Side-chain changes in a minibinder against an IclR family regulator

The target is an IclR family transcriptional regulator from Streptomyces griseoruber, or possibly one domain of it, and the binder is a 71-residue miniprotein.

Target sequence: MTQDDLRERARPVLEELGRRTDENIHLSVPDGESLVLIDKVPSTRPVQTVAQVGERVPMILTASGWAYLSRLPVSERTPRIPPVVDLATGARLTRKEVLAELEAVAGRGFAVNPGRWRPDVSAVGSAISDRQGQPVAALSISLPSYRLTGDLHEPYGQLVMEATERISAELARR

Starting binder: MRRSLPELFDEMIRIMREARAAGVSNYEADPDIDLSDPARREDLYDAFFAAARPIIGPERADELLREMRAS

Modelled complex:
């Protein structure tokens, strides 16, 4: 499967998620320790977070990245996590704490990033899997942090999971 | 002395651009925001306060927003 094929199959789902949330919708694929943004549906809001197709973001600090990592086998997660992860908030997480959070993400199906990389940008994300169940991409609802209130974590989590499940099913069809 | 809504808006946008250039904000504002729509104005005000506060301080940001709301 190519990135162009993934983008084309995912696009209708991205557009629907954008209509339901009116926030930026990002489709990203893994490349090394980064995710690369390959498609974006912008919100209609007067103020948007900055993101460009082709931009690289760190897996270890983003909702899409944590969603992707949580779908890897546990043995493959550890080498991807530094011993200490410094957050933009000034807080620090150990590798053990990150692994525990990734297990929780795996259990519920989505990750919430409350400004860990860029304090003013938050996101809710979930992973897209291939037919074999391996994570191949991630999808996120990306928004200014002042708009992501705690009561939106679960509704946005359910919406992004529903979207990634639809894209994953599309990729499994022949 | 009284500034018009468009003049205050231009100042807000300029400050938001300064915040982005300084690396303290990751926001872009549409320079053509419909100022007649209250919901769009309030979204801009929230973004402005978040982006501008580190640059001009909370007192100065609140003062500008009070002017905008009084216009």
């Amino acid at each position: 499967m190519t990135q162009d094929d993934l983008r084309e199959r995912a696009r209708p789902v991205l557009e629907e998620l954008g209509r339901r949330t009116d926030e930026n919708i990002h489709l990203s694929v893994p490349d090394g320790e980064s995710l690369v943004l390959i498609d974006k549906v912008p919100s209609t809001r007067p103020v948007q977070t900055v993101a460009q197709v082709g931009e690289r973001v760190p897996m270890i600090l983003t909702a899409s990245g944590w969603a992707y990592l949580s779908r890897l086998p546990v043995s493959e997660r550890t080498p991807r996590i530094p011993p200490v992860v410094d957050l933009a908030t000034g807080a620090r997480l150990t590798r053990k704490e990150v692994l525990a959070e990734l297990e929780a993400v795996a259990g519920r199906g989505f990750a919430v990033n409350p400004g860990r990389w860029r304090p003013d940008v938050s996101a809710v994300g979930s992973a897209i899997s291939d037919r074999q169940g391996q994570p191949v991409a991630a999808l996120s609802i990306s928004l200014p942090s002042y708009r992501l209130t705690g009561d939106l974590h679960e509704p946005y989590g359910q919406l992004v999971m529903e979207a990634t499940e639809r894209i994953s099913a599309e990729l499994a069809r022949r | 002395m009284r500034r018009s809504l468009p003049e205050l808006f231009d100042e807000m946008i300029r400050i938001m651009r300064e915040a982005r250039a300084a690396g303290v904000s990751n926001y872009e504002a549409d320079p053509d925001i419909d100022l007649s729509d209250p919901a769009r104005r309030e979204d801009l005000y929230d973004a402005f306060f978040a982006a501008a506060r580190p640059i001009i301080g909370p007192e100065r940001a609140d003062e500008l927003l009070r002017e905008m709301r009084a216009s």

The site comprises the target's R45 to V50, a short strand with loop at either end, together with R118, D120, V121 and P144 to R147. The binder lays its own strand alongside the target's and brings its second helix against P46, V47, Y146 and R147. All structures here are predicted, and every statement about binding is computed from them rather than measured. Each mutant is made from the reference, the best design so far, and compared with it. Every swap is in the binder.

1. With R40->G, in the second helix, predicted binding comes out about equal to that of the reference, the starting design. The arginine hydrogen-bonds to the backbone of target T44 and rests on P46, whereas glycine only grazes P46. Arginine's contacts therefore seem dispensable, and the reference stands.

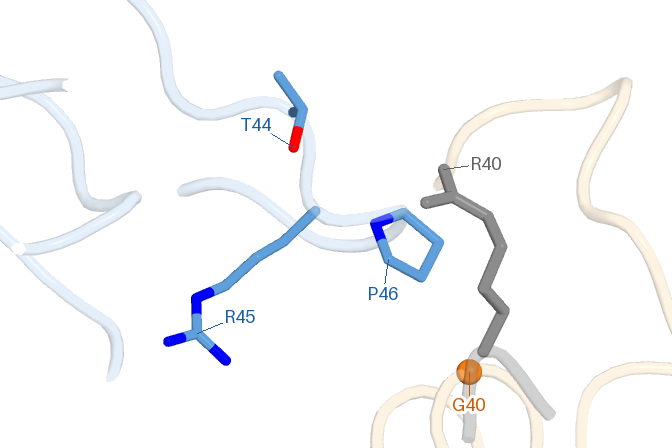
R40->G beside target T44, R45 and P46, with the old side chain in gray, the new in orange and target residues in blue. Each close-up shows one of several predicted models, with close polar atoms joined by dashes; the discussion ignores those that don't recur across predictions.

2. Y27->E, in the binder's strand, may render it far less potent, as no reliable complex is predicted. The tyrosine lies against target V47, T49, D120, P144 and Y146 and hydrogen-bonds to the backbone of D120. Glutamate probably fails by placing a negative charge in a partly nonpolar pocket beside an aspartate.

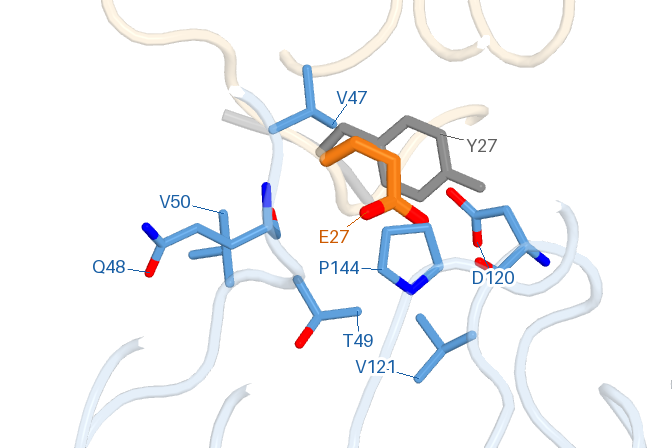
Y27->E among target V47, T49, D120 and P144.

3. In the models, R40->E appears to boost binding, and this mutant becomes the reference. Glutamate loses the hydrogen bond to target T44 but stays against P46, while binder D43 shifts its packing from P46 to Y146. Since removing the arginine alone changes little, the gain may come from a negative charge near the target's R45 and R147, although no new salt bridge is seen.

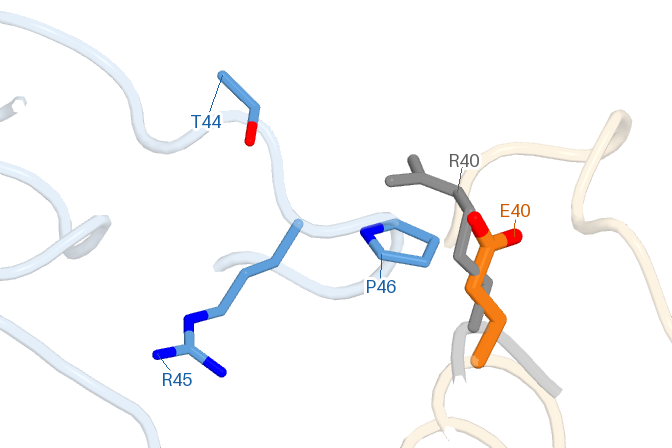
R40->E beside target T44, R45 and P46.

4. With S25->R and D43->R together, predicted binding comes out far weaker, and no dependable pose emerges. In the reference, loop residue S25 only brushes target D120, whereas D43, in the second helix, hydrogen-bonds to Y146 and forms a salt bridge with R147. Reversing that charge is the likelier cause, but this mutant cannot separate the swaps.

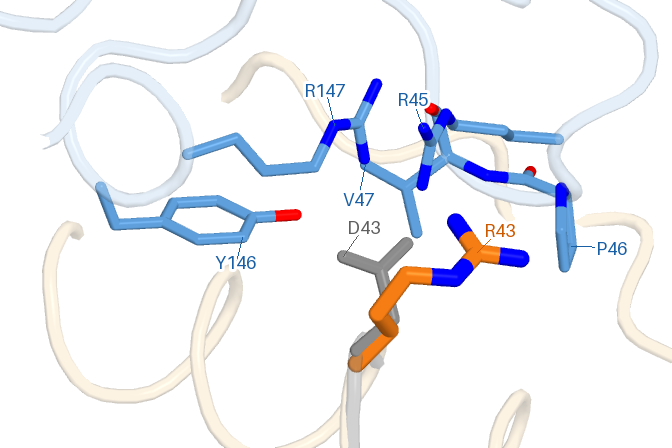
D43->R, laid onto the earlier design's pose, with target P46, Y146 and R147.

5. Y27->L may leave the binder about as potent as the reference in the predictions, and is not kept. Leucine still meets target T49, D120 and P144, but gives up V47, Y146 and the hydrogen bond, while binder D43 gains contact with V47. Set beside the glutamate mutant, this suggests that the pocket needs hydrophobic bulk more than a ring or hydroxyl.

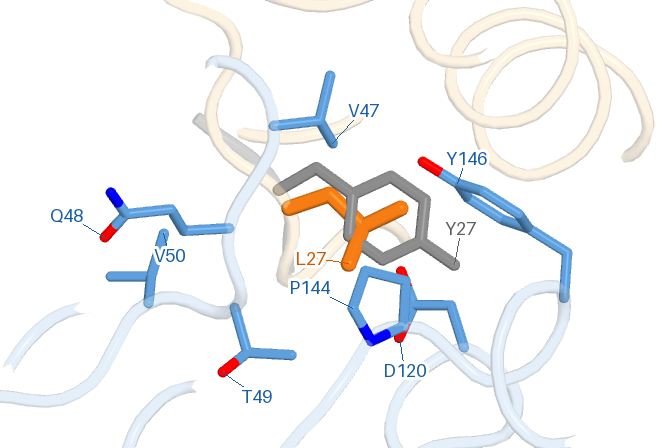
Y27->L among target V47, T49, D120, P144 and Y146.

6. Computationally, R20->V with D43->I appears to compromise binding severely, leaving no credible complex. R20, in the first helix, normally leans on target V50. Isoleucine at 43 can supply neither the side-chain hydrogen bond to Y146 nor the salt bridge to R147. That loss is a plausible cause, although the valine may contribute.

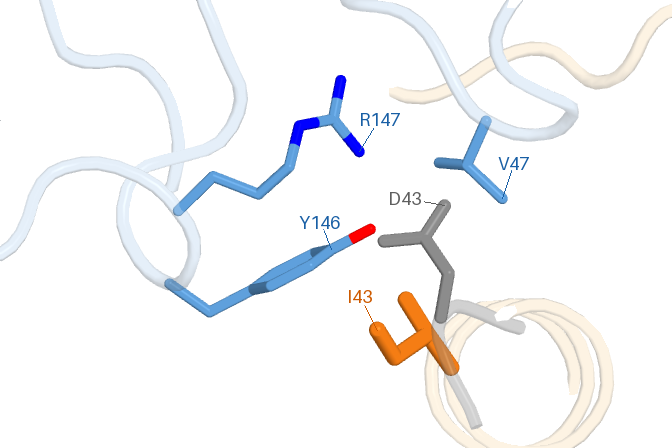
D43->I near target V47, Y146 and R147.

7. With Y27->L and I33->V, predicted binding comes out weaker than for the reference. Leucine here touches target V47, T49, D120 and P144, and valine, in the loop after the binder's strand, keeps isoleucine's contact with P46. Because Y27->L alone is tolerated, the cost seems to lie in the shorter residue at 33 or in the combination. The contacts do not reveal why.

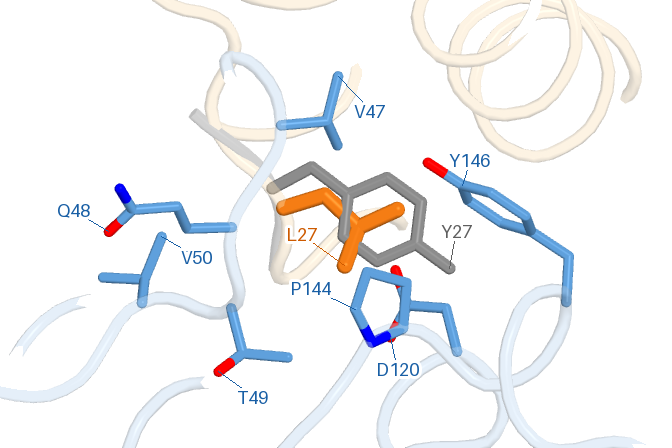
Y27->L with target V47, T49, D120, P144 and Y146.

8. D46->N with A50->T, both in the second helix, may render the binder more potent according to the models, and both join R40->E in the new reference. Asparagine lies against target Y146 as aspartate did, and threonine lightly touches D120 and Y146, where alanine had no consistent contact. Binder D43 now also packs against P46 and V47 and hydrogen-bonds to the V47 backbone. The helix may be seated more snugly, but neither swap can be credited alone.

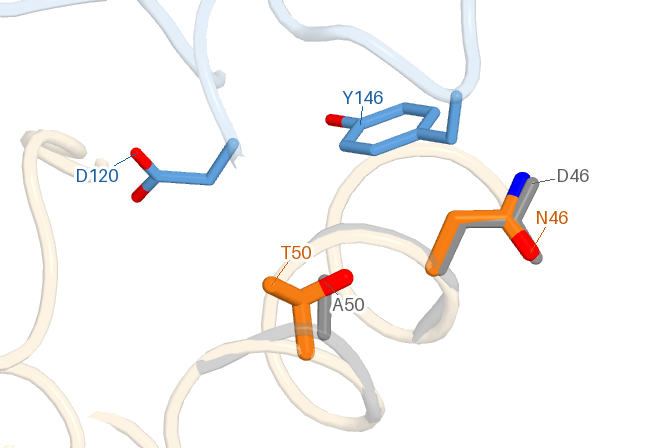
D46->N and A50->T beside target D120 and Y146.

9. In the predictions, D30->N appears to be neutral, so the reference is unchanged. Both versions of this loop residue rest on target P46 and share a main-chain hydrogen bond with it, although binder D43 loses its P46 contact in the mutant. A bond between backbones needs no particular side chain, which may explain why the charge is expendable.

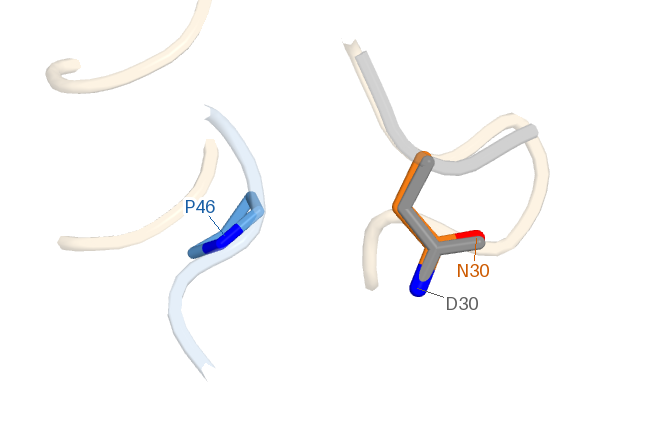
D30->N beside target P46.

10. With N26->P and E28->A, predicted binding comes out far weaker. Both positions keep their main-chain hydrogen bonds, 26 to target V50 and 28 to Q48. Proline, in the loop just before the binder's strand, has neither a polar side chain nor a backbone NH, and asparagine's hydrogen bonds to R118 and D120 disappear. Binder D43 also loses its bond to the V47 backbone. Proline is the likelier culprit, though it is not tested alone.

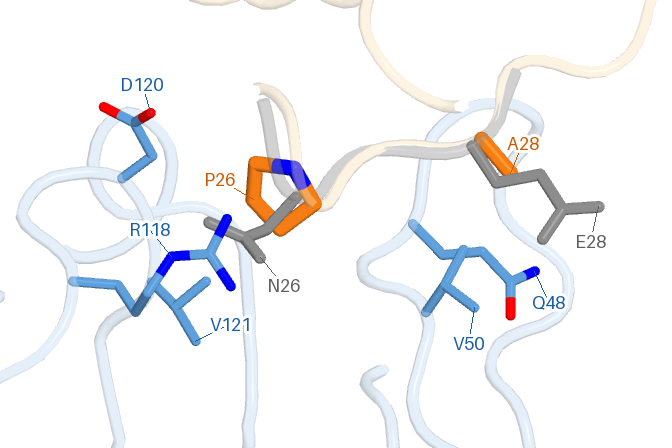
N26->P and E28->A with target Q48, V50, R118, D120 and V121.

11. A47->G, in the second helix, may leave modelled potency about the same, and is not adopted. Alanine's methyl group sits against target V47 and Y146, which glycine scarcely reaches, while binder E28 picks up contact with V50. The methyl group seems to add little by itself.

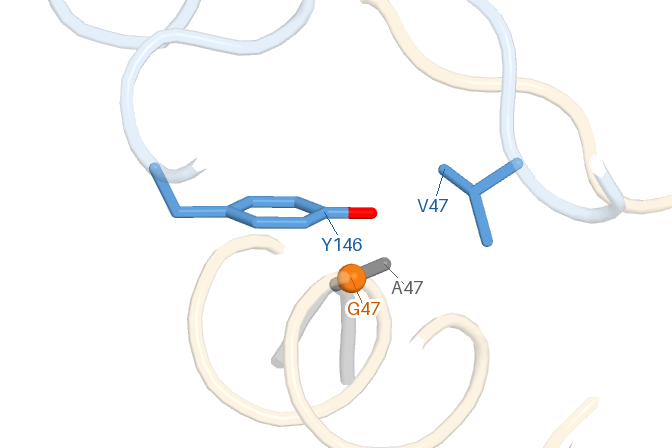
A47->G facing target V47 and Y146.

12. E28->R with A47->G appears to be neutral in the models, and the reference stands. Arginine preserves the strand's main-chain bond to target Q48 and lies against V50, while glycine again makes only slight contact with V47 and Y146. As A47->G alone behaves similarly, position 28 seems indifferent to charge, consistent with a role played mainly by its backbone.

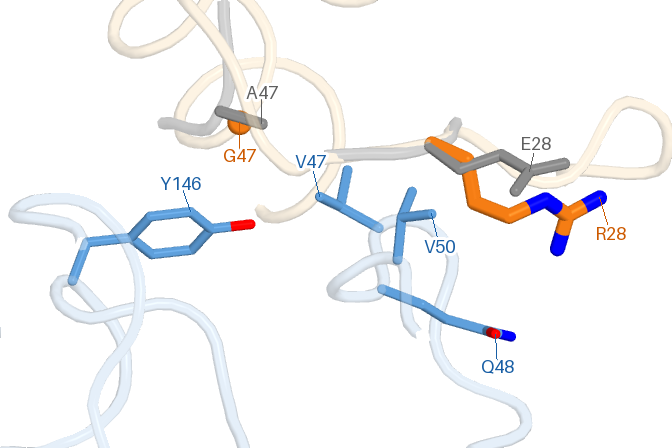
E28->R and A47->G with target V47, Q48, V50 and Y146.

13. With A47->L, predicted binding comes out far weaker, and the binder finds no convincing pose. Alanine already reaches target V47 and Y146, so leucine probably has no room and forces the helix away. A tight space would also explain why glycine is tolerated.

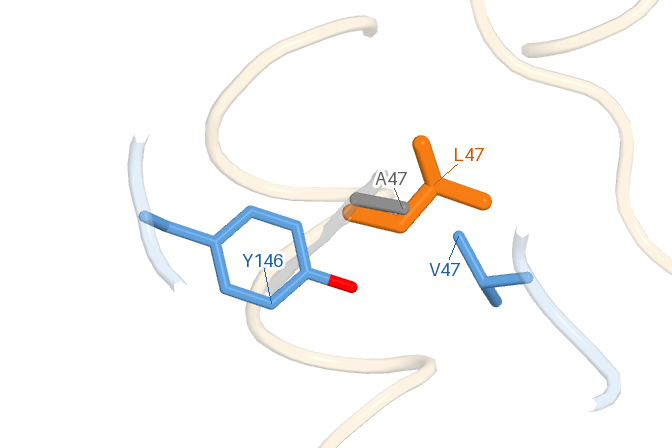
A47->L facing target V47 and Y146.

14. D43->R may render the binder far less potent, with no trustworthy complex predicted. In the reference, the aspartate packs against target P46, V47 and Y146, hydrogen-bonds to Y146 and the V47 backbone, and pairs with R147. Arginine probably crowds this network and repels R147. This swap could by itself account for the loss in mutant 4.

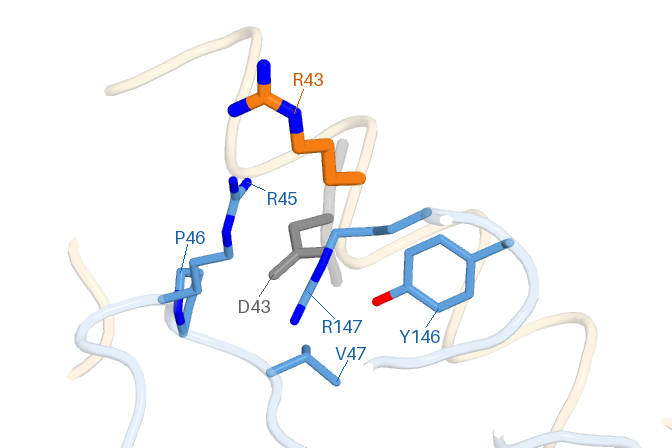
D43->R, laid onto the earlier design's pose, with target P46, V47, Y146 and R147.

15. In the models, R20->L appears to be neutral, and is not retained. Leucine covers target V50 as arginine does, suggesting that this contact needs only an aliphatic stretch. Binder E28 gains contact with V50, and N26 loses its hydrogen bond to R118 at no evident net cost.

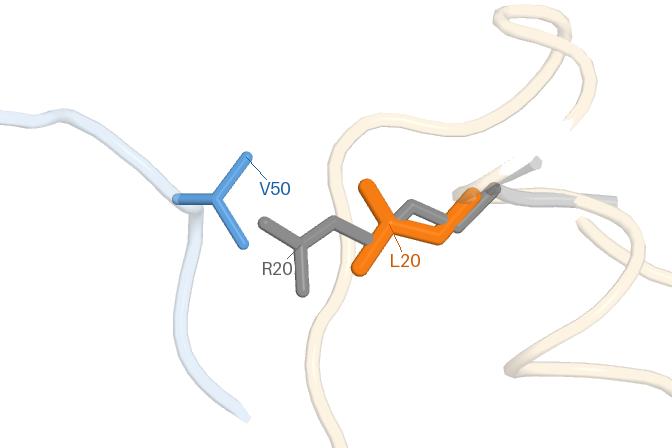
R20->L against target V50.

The best design overall is mutant 8, carrying R40->E, D46->N and A50->T. It is predicted to bind far better than the starting design, and its interface is modelled with confidence.

Final binder: MRRSLPELFDEMIRIMREARAAGVSNYEADPDIDLSDPAEREDLYNAFFTAARPIIGPERADELLREMRAS

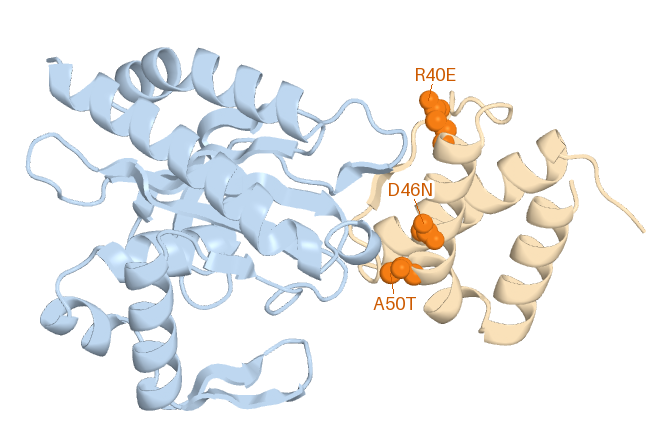
The final complex, with the target in pale blue, the binder in pale orange and side chains that differ from the start as orange spheres.

Against this target, the predictions favor a binder whose positions 26, 28 and 30 pair through their backbones with target V50, Q48 and P46, and whose side chains anchor it at 27 and 43. Position 27 needs hydrophobic bulk, tyrosine or leucine, against target T49, D120 and P144. Position 43 is best left as aspartate, engaging target Y146 and R147, and 47 must stay small opposite V47 and Y146. Glutamate at 40 and the pair of asparagine at 46 and threonine at 50 improve predicted binding, while 20, 28 and 30 allow some variation. The models argue against glutamate at 27, arginine at 43 and leucine at 47. Proline at 26, isoleucine at 43 and valine at 33 are also suspect, though each is seen only alongside another swap.